# Mutating a minibinder against a group 1 truncated hemoglobin

The binder covers a broad, largely hydrophobic surface on an actinomycete group 1 truncated hemoglobin, formed by several helices and their connecting loops. It is a 70-residue minibinder with three helices. All structures and binding effects described here come from computational predictions of the complex, not from measurements.

Target sequence: MDPTLYDALGGREAIGAAVDGLYGRLLTDPETGPVFEGIDMPRLRNHMISFLAAALGSDLVYAGRDMGDAHAGLHITDRMFDRTAAHLEAVLAQLSVPEALVERVLITIAPLRAAIVHGNALV

Starting binder: SSEEAREIMMRALDLMDELARQGKSLSEIFEAARDFMERAAEREGLSEEDRAKLAFFYVTQVIGAALASQ

Modelled complex:
Amino acid sequence: MDPTLYDALGGREAIGAAVDGLYGRLLTDPETGPVFEGIDMPRLRNHMISFLAAALGSDLVYAGRDMGDAHAGLHITDRMFDRTAAHLEAVLAQLSVPEALVERVLITIAPLRAAIVHGNALV
Amino acid sequence: SSEEAREIMMRALDLMDELARQGKSLSEIFEAARDFMERAAEREGLSEEDRAKLAFFYVTQVIGAALASQ
């Protein structure tokens, strides 16, 4: 994994801008906004920024298809994944992140679908 | 209830932050958070709607972490 996106975004402050943009879009999207109703958004933002700073350069390792959780109680769907990924893509575009780096982020995200979405059934 | 789902989300955040401080990998952190929220949802008898909120919340955390992986 290439750590250059952090540098391209301008370090911690630019990561904060991306996080702010993502949550802003999620809050205003009628499908995702209710998820965050009543949440202390400043606290959520600060947790995400701290989490990302601590994890900087870490790989999102493929956990493998269906890590033995085909019957897990959280039924994560392709729709949830696609909606959230689209918001992240839009945020990066709004921040004028170079197209090549946006593409690398999307390439990194794509395998996560198989790891976290229930791959055998549409839900 | 919605209030219970929010509490579970916030506890999951605390769990993820603690595991990150311990040096766990992102994969380990997200697997633990998913397991925690699944067990909590089952224990509290959350509705399908509230479980979907936990699922969406989880996806936002995983996809957001892609920012750190680049």

Each mutant is compared with the parent sequence, meaning the best design so far. Mutations are always in the binder, and the residues they contact belong to the target. Because mutations come in groups, explanations for individual positions are inferences.

## 1. Arg6Ala, Ser25Thr, Gly64Leu

Arg6 in helix 1 rests on target Gly38 and Ile39, while loop residue Ser25 has no steady partner. Gly64 in helix 3 grazes target Leu22, Met48 and Leu52.

These mutations are predicted to tighten the binder's hold, and the mutant becomes the parent sequence. Leu64 packs against target Val19, Leu22, Tyr23 and Met48, probably filling hydrophobic space that glycine leaves empty. Ala6 keeps the old contacts, and Thr25 brushes target Ser58.

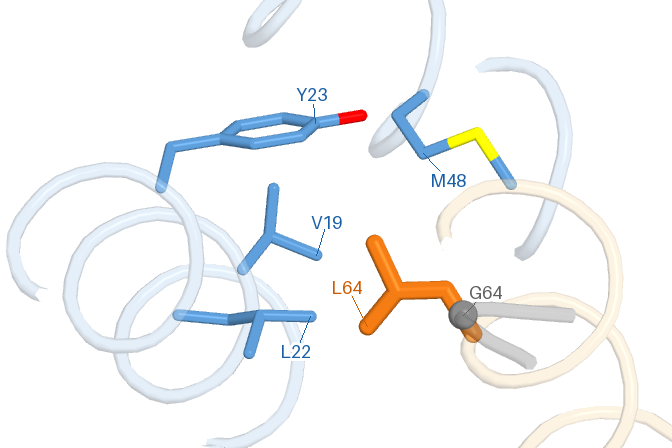
Gly64Leu, with the old residue gray, the new side chain orange, and target Val19, Leu22, Tyr23 and Met48 blue. Dashes in these pictures mark polar contacts in a single prediction; some don't hold up in repeat predictions, and the text doesn't count them.

## 2. Ser27Arg, Lys53Arg, Phe56Leu, Ile63Leu

Ser27 in helix 2 hydrogen-bonds to the backbone of target Val61. In helix 3, Lys53 touches target Pro34 and Val35; Phe56 covers Glu31, Thr32, Val35 and Met80; and Ile63 meets Phe81, Thr84 and Ala85.

This mutant is expected to bind less avidly than the parent sequence. Arg53 gains hydrogen bonds to the target backbone and Leu63 adds target Ile109, but Arg27 loses serine's hydrogen bond and Leu56 loses target Glu31. Those losses may outweigh the gains.

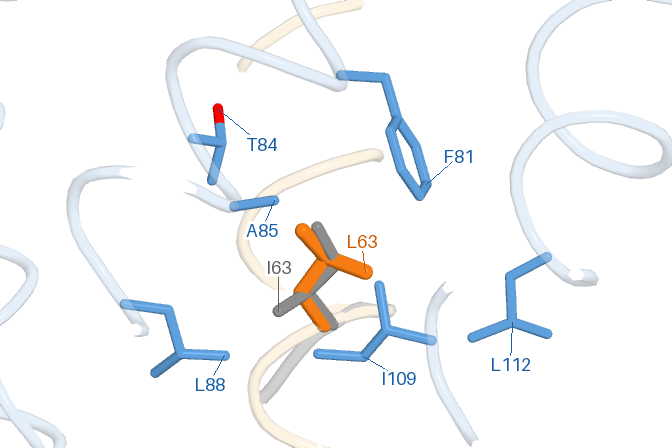
Ile63Leu beside target Phe81, Thr84, Ala85 and Ile109.

## 3. Lys53Tyr, Val59Tyr

In helix 3, Lys53 lies against target Pro34 and Val35, and Val59 against Met80, Phe81 and Thr84.

The variant is modelled as a weaker binder than the parent sequence. Tyr53 keeps lysine's partners, whereas Tyr59 leaves valine's for target Leu74 and Ile116, hydrogen-bonding to the Leu74 backbone. The ring may be too large for the space valine occupies.

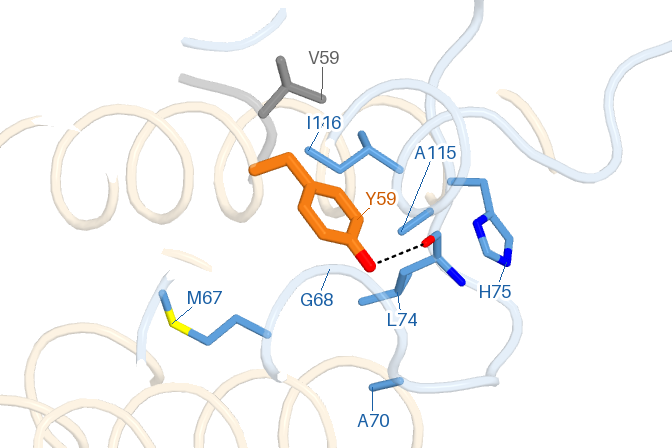
Val59Tyr with target Leu74, His75 and Ile116.

## 4. Ala6Ile, Asp17Asn, Leu26Ala, Glu42Asp

In helix 1, Ala6 touches target Gly38 and Ile39, and Asp17 hydrogen-bonds to His47. In helix 2, Leu26 contacts target Phe51, Ala55, Ser58 and Leu60, while Glu42 skims Ala72.

The bottom line is poorer predicted binding. Ala26 retains only target Leu60, so lost hydrophobic packing is a likely cause. Asn17 switches to target Phe51, Ile6 finds no new partner, and Asp42 makes no stable contact.

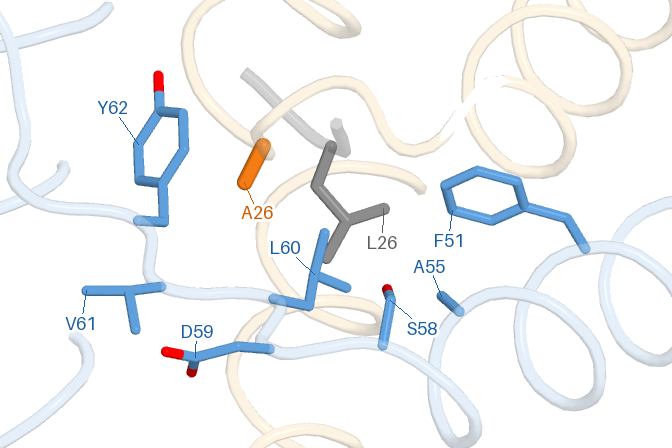
Leu26Ala near target Phe51, Ala55, Ser58 and Leu60.

## 5. Lys53Arg, Val59Ile, Ile63Ala, Leu64Gly

All sit in helix 3. Lys53 touches target Pro34 and Val35; Val59 and Ile63 share target Phe81 and Thr84; and Leu64 sits among target Val19, Leu22, Tyr23 and Met48.

Together the mutations leave the computed hold much looser. Ala63 and Gly64 scarcely reach the target, which suggests unfilled hydrophobic space. Arg53 again bonds to the target backbone and Ile59 meets target Ile76, Met80 and Phe81, apparently without compensating.

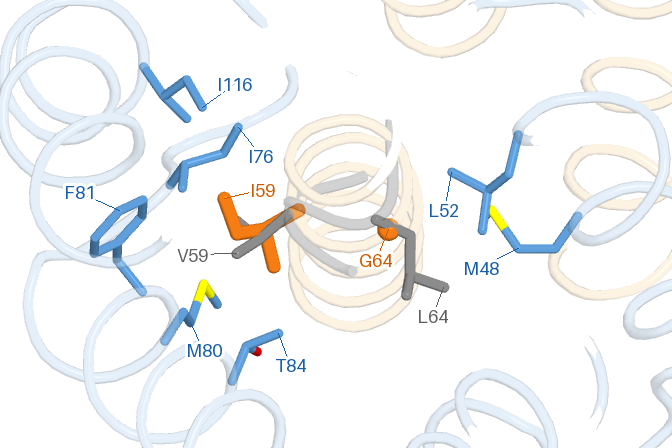
Val59Ile and Leu64Gly with target Met48, Leu52, Ile76, Met80 and Phe81.

## 6. Phe30Arg, Phe56Ser

Phe30 in helix 2 leans on target Phe51. Phe56 in helix 3 spans target Glu31, Thr32, Val35 and Met80.

The mutant is predicted to bind far less avidly than the parent sequence. Arg30 moves to target Tyr62, and Ser56 keeps only target Val35. Exchanging aromatic rings for polar side chains probably sacrifices much buried nonpolar surface.

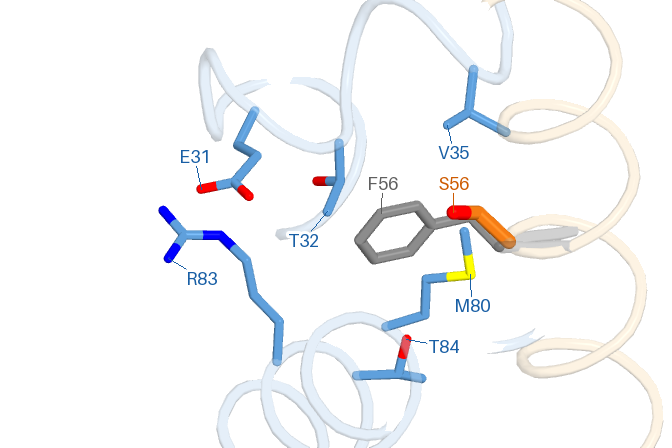
Phe56Ser beside target Glu31, Thr32, Val35 and Met80.

## 7. Phe56Leu, Tyr58Trp, Thr60Ile, Leu64Met

Along helix 3, Phe56 covers the patch around target Val35, and Tyr58 hydrogen-bonds to target Tyr62 while touching Ile76 and Ile116. Thr60 meets target Leu26 and Thr84, and Leu64 fills the site beside target Tyr23.

This variant is a weaker predicted binder than the parent sequence. Trp58 keeps the packing but loses the hydrogen bond, and binder Gln61 loses its bond to target Tyr23; both losses may matter. Leu56 gives up target Glu31, Ile60 adds target Phe36, and Met64 trades target Tyr23 for Leu52.

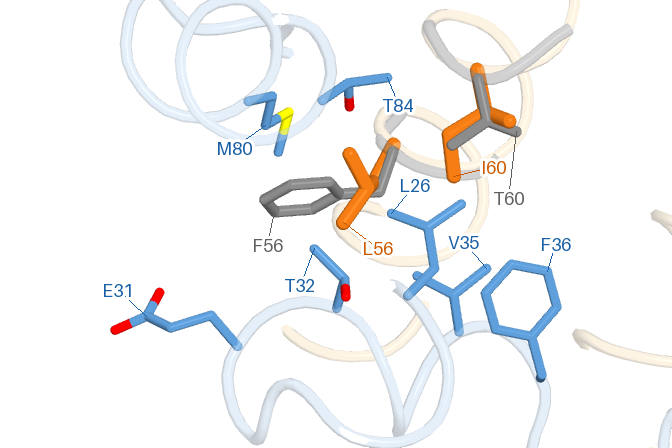
Phe56Leu and Thr60Ile with target Leu26, Val35, Phe36 and Met80.

## 8. Met9Ile, Ala52Gly

Met9 in helix 1 bridges target Val35 and Ile39. Ala52 in helix 3 only brushes target Met80.

The net prediction is poorer binding. Ile9 reaches target Ile39 but not Val35, and Gly52 remains marginal. Isoleucine's shorter reach could be responsible, as could glycine's tendency to destabilize a helix.

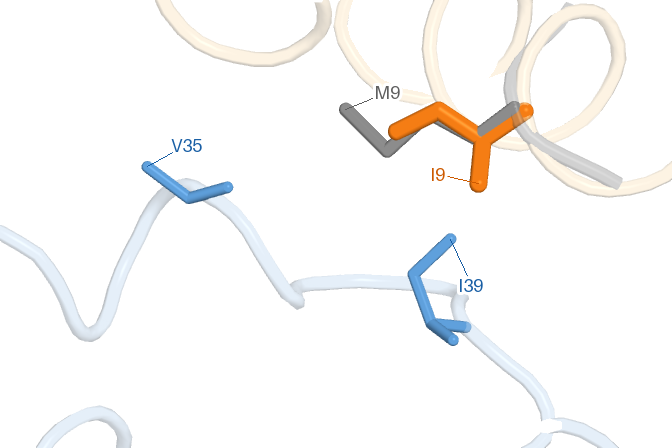
Met9Ile next to target Val35 and Ile39.

## 9. Asp14Glu, Asp17Glu, Thr60Val, Gln70Asn

In helix 1, Asp14 forms a salt bridge with target Arg43, and Asp17 hydrogen-bonds to His47. Thr60 in helix 3 touches target Leu26 and Thr84, and terminal Gln70 rests on Gly57.

The modelled hold is tighter, and this mutant becomes the parent sequence. Both glutamates preserve their polar interactions, and Glu17 also packs against target His47, Ser50 and Phe51, plausibly thanks to its extra length. Val60 offers a nonpolar surface to target Tyr23 and Leu26. Asn70 touches target Leu5 and Thr108, pairing with Leu5 backbone to backbone.

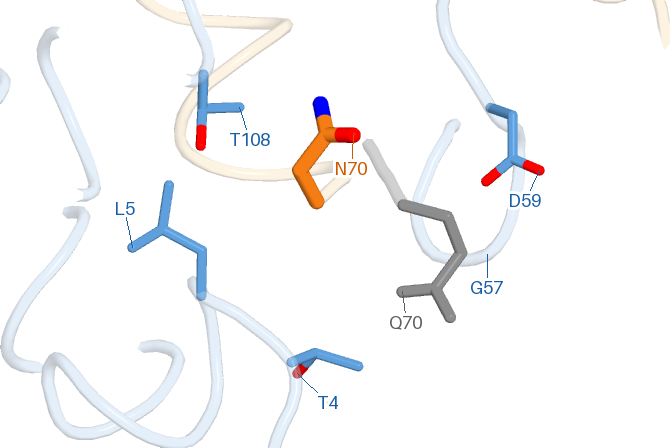
Gln70Asn near target Leu5, Gly57 and Thr108.

## 10. Met9Leu, Ala52Tyr, Ala66Tyr

Met9 contacts target Val35 and Ile39. In helix 3, Ala52 grazes target Met80, and Ala66 grazes Leu60, Ile109 and Leu112.

This mutant is expected to bind much less avidly than the parent sequence. Leu9 loses target Val35, yet Tyr52 hydrogen-bonds to target Glu31 and Tyr66 packs extensively around target Ile109. The contacts do not explain so large a decline, though the bulky rings may strain the fit.

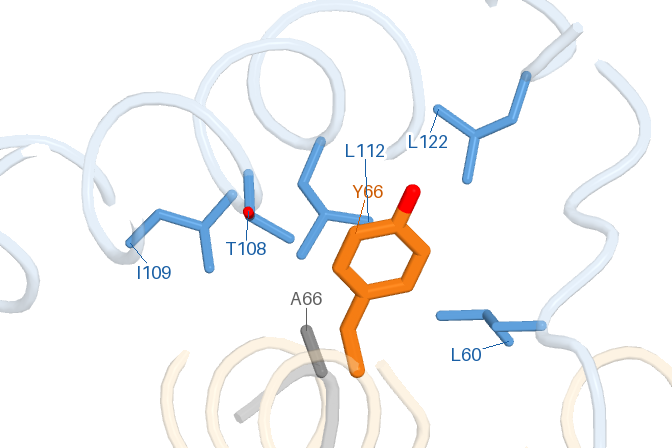
Ala66Tyr among target Leu60, Thr108, Ile109, Leu112 and Leu122.

## 11. Arg21Gln, Glu31Asp

Arg21 in helix 1 lightly touches target Ala54. Glu31 in helix 2 has no consistent partner.

The variant is computed to be a stronger binder and becomes the parent sequence. Gln21 remains peripheral, while Asp31 hydrogen-bonds to target Tyr62 and lies against Tyr62 and Arg65. The shorter acid probably sits better beside this arginine-bearing loop.

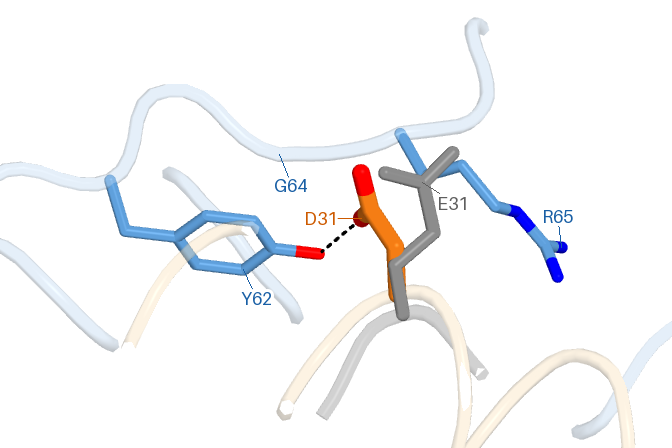
Glu31Asp beside target Tyr62, Gly64 and Arg65.

## 12. Glu17Arg, Ala20Gly, Asp31Arg

In helix 1, Glu17 hydrogen-bonds to target His47 and Ser50, and Ala20 nestles against Phe51, Ala54 and Ala55. Asp31 engages target Tyr62 and Arg65.

Overall, predicted binding is poorer. Arg17 keeps only target His47, while Gly20 and Arg31 hardly make contact. Losing alanine's methyl group and placing a positive charge near target Arg65 are both plausible costs.

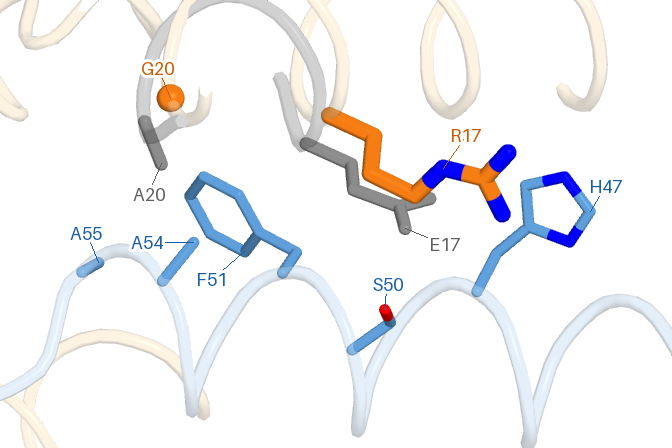
Glu17Arg and Ala20Gly with target His47, Ser50, Phe51 and Ala54.

## 13. Glu17Asp, Leu26Lys, Phe56Leu, Leu64Gly

Glu17 bonds to target His47 and Ser50, and Leu26 touches target Ser58 and Leu60. In helix 3, Phe56 covers target Thr32, Val35, Met80 and Arg83, while Leu64 meets Leu22, Tyr23 and Met48.

These mutations leave the predicted hold far looser. Gly64 merely grazes target Met48, probably reopening the hydrophobic gap. Other changes may contribute: Asp17 loses target Ser50 and Phe51, Leu56 loses target Arg83, and Lys26 brings a charge near target Leu56 and Leu60.

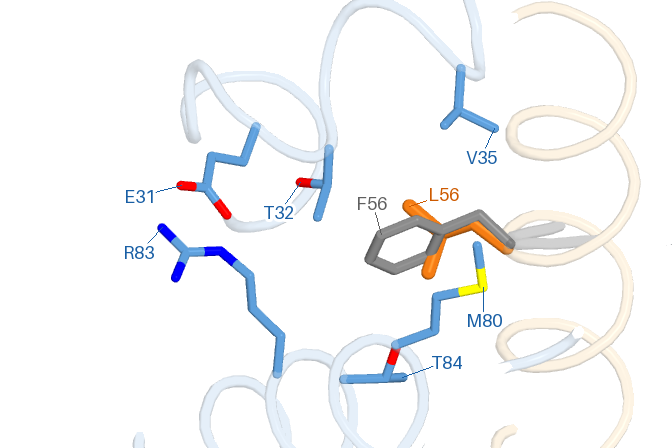
Phe56Leu near target Thr32, Val35, Met80 and Arg83.

## 14. Glu17Leu, Ala68Lys

Glu17 bonds to target His47 and Ser50 and touches Phe51. Ala68, ending helix 3, rests on target Leu52 and Ala55 and shares a backbone hydrogen bond with Gly57.

The mutant is predicted to bind less avidly than the parent sequence. Leu17 still packs against target Ser50 and Phe51, but its side chain cannot hydrogen-bond, a likely cost. Lys68 adds target Tyr6 and exchanges the Gly57 bond for bonds to the target backbone at Leu52, Ala53 and Ala55.

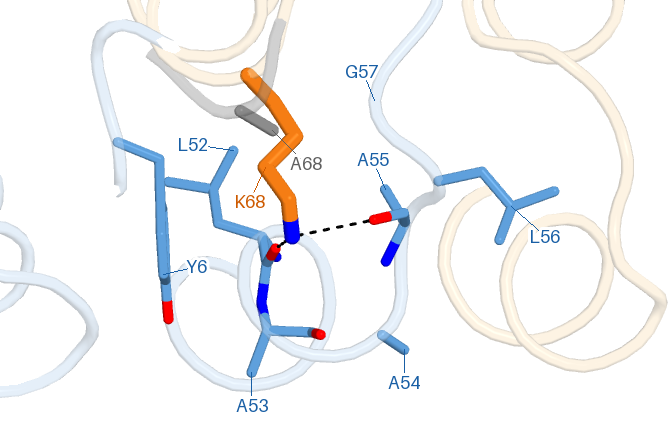
Ala68Lys with target Tyr6, Leu52, Ala53, Ala55 and Gly57.

## 15. Leu13Met, Ile29Ala, Asp31Ile, Gln61Val

Leu13 in helix 1 contacts target Leu44, His47 and Met48. In helix 2, Ile29 touches target Phe51 and Asp31 bonds to Tyr62. Gln61 in helix 3 bonds to target Tyr23.

This variant is modelled as a weaker binder than the parent sequence. Met13 and Val61 both reach target Phe51, while Ala29 nearly loses it. Ile31 and Val61 cannot hydrogen-bond to the target tyrosines, and the added packing seems insufficient to compensate.

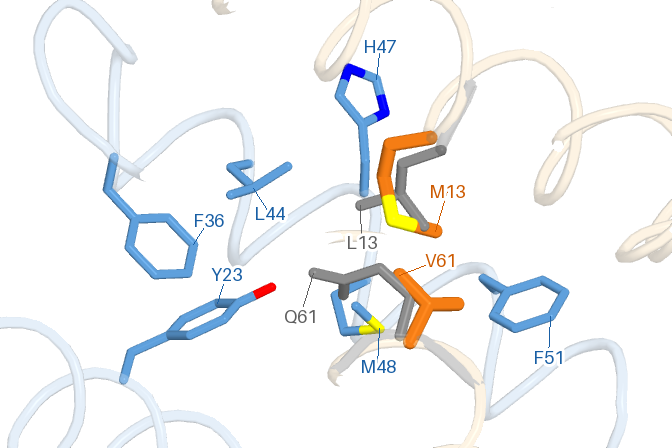
Leu13Met and Gln61Val among target Tyr23, Leu44, Met48 and Phe51.

## 16. Ala6Met, Glu14Tyr, Phe30Tyr, Phe56Ile

In helix 1, Ala6 touches target Gly38, and Glu14 pairs with Arg43 and touches His47. Phe30 lies on target Leu60 and Tyr62, and Phe56 on target Thr32, Val35, Met80 and Arg83.

The bottom line is much poorer predicted binding. Tyr14 forfeits the salt bridge, and Ile56 gains target Phe36 but loses Met80 and Arg83; either change could be costly. Met6 reaches target Ile39, Asp40, Arg43 and Leu44, and Tyr30 swaps target Leu60 for Phe51.

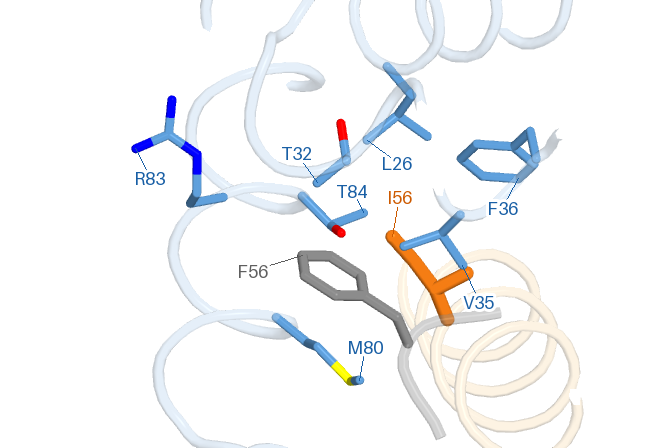
Phe56Ile beside target Thr32, Val35, Phe36, Met80 and Arg83.

## The resulting design

The best design is mutant 11, predicted to bind far better than the starting binder. It carries Arg6Ala, Asp14Glu, Asp17Glu, Arg21Gln, Ser25Thr, Glu31Asp, Thr60Val, Gly64Leu and Gln70Asn.

Final binder: SSEEAAEIMMRALELMEELAQQGKTLSEIFDAARDFMERAAEREGLSEEDRAKLAFFYVVQVILAALASN

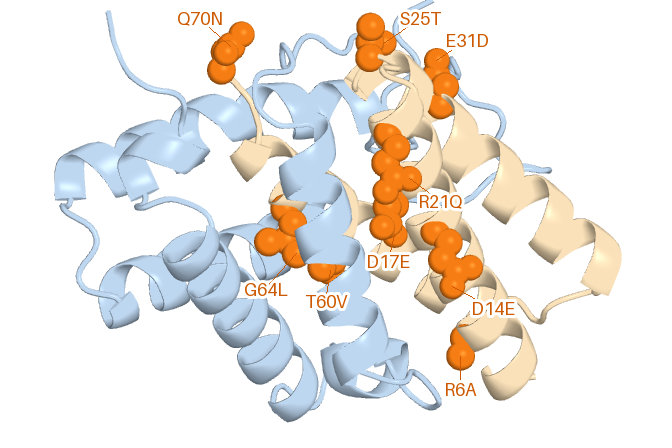
The final complex, with the target pale blue, the binder pale orange, and side chains that differ from the start as orange spheres.

## What this target wants from a binder

The predictions favor a closely fitted hydrophobic face on binder helix 3: aromatic Phe56 between target Val35 and Met80, compact valines at 59 and 60, and larger aliphatic side chains at 63 and 64. Binder Met9, Leu13, Ala20, Leu26, Ile29 and Phe30 extend this packing from the other helices.

Around that face, they favor polar groups of suitable length. Binder Glu14 pairs with target Arg43, Glu17 with target His47 and Ser50, Asp31 with target Tyr62 beside Arg65, and Gln61 with target Tyr23.

Although no mutation is tested alone, the predictions argue against replacing binder Phe56 or Met9, cutting back the side chains at 26, 63 or 64, removing the acids at 14, 17 or 31, and putting tyrosine at 52, 59 or 66. They favor filling hydrophobic space with side chains that fit while keeping the surrounding polar interactions.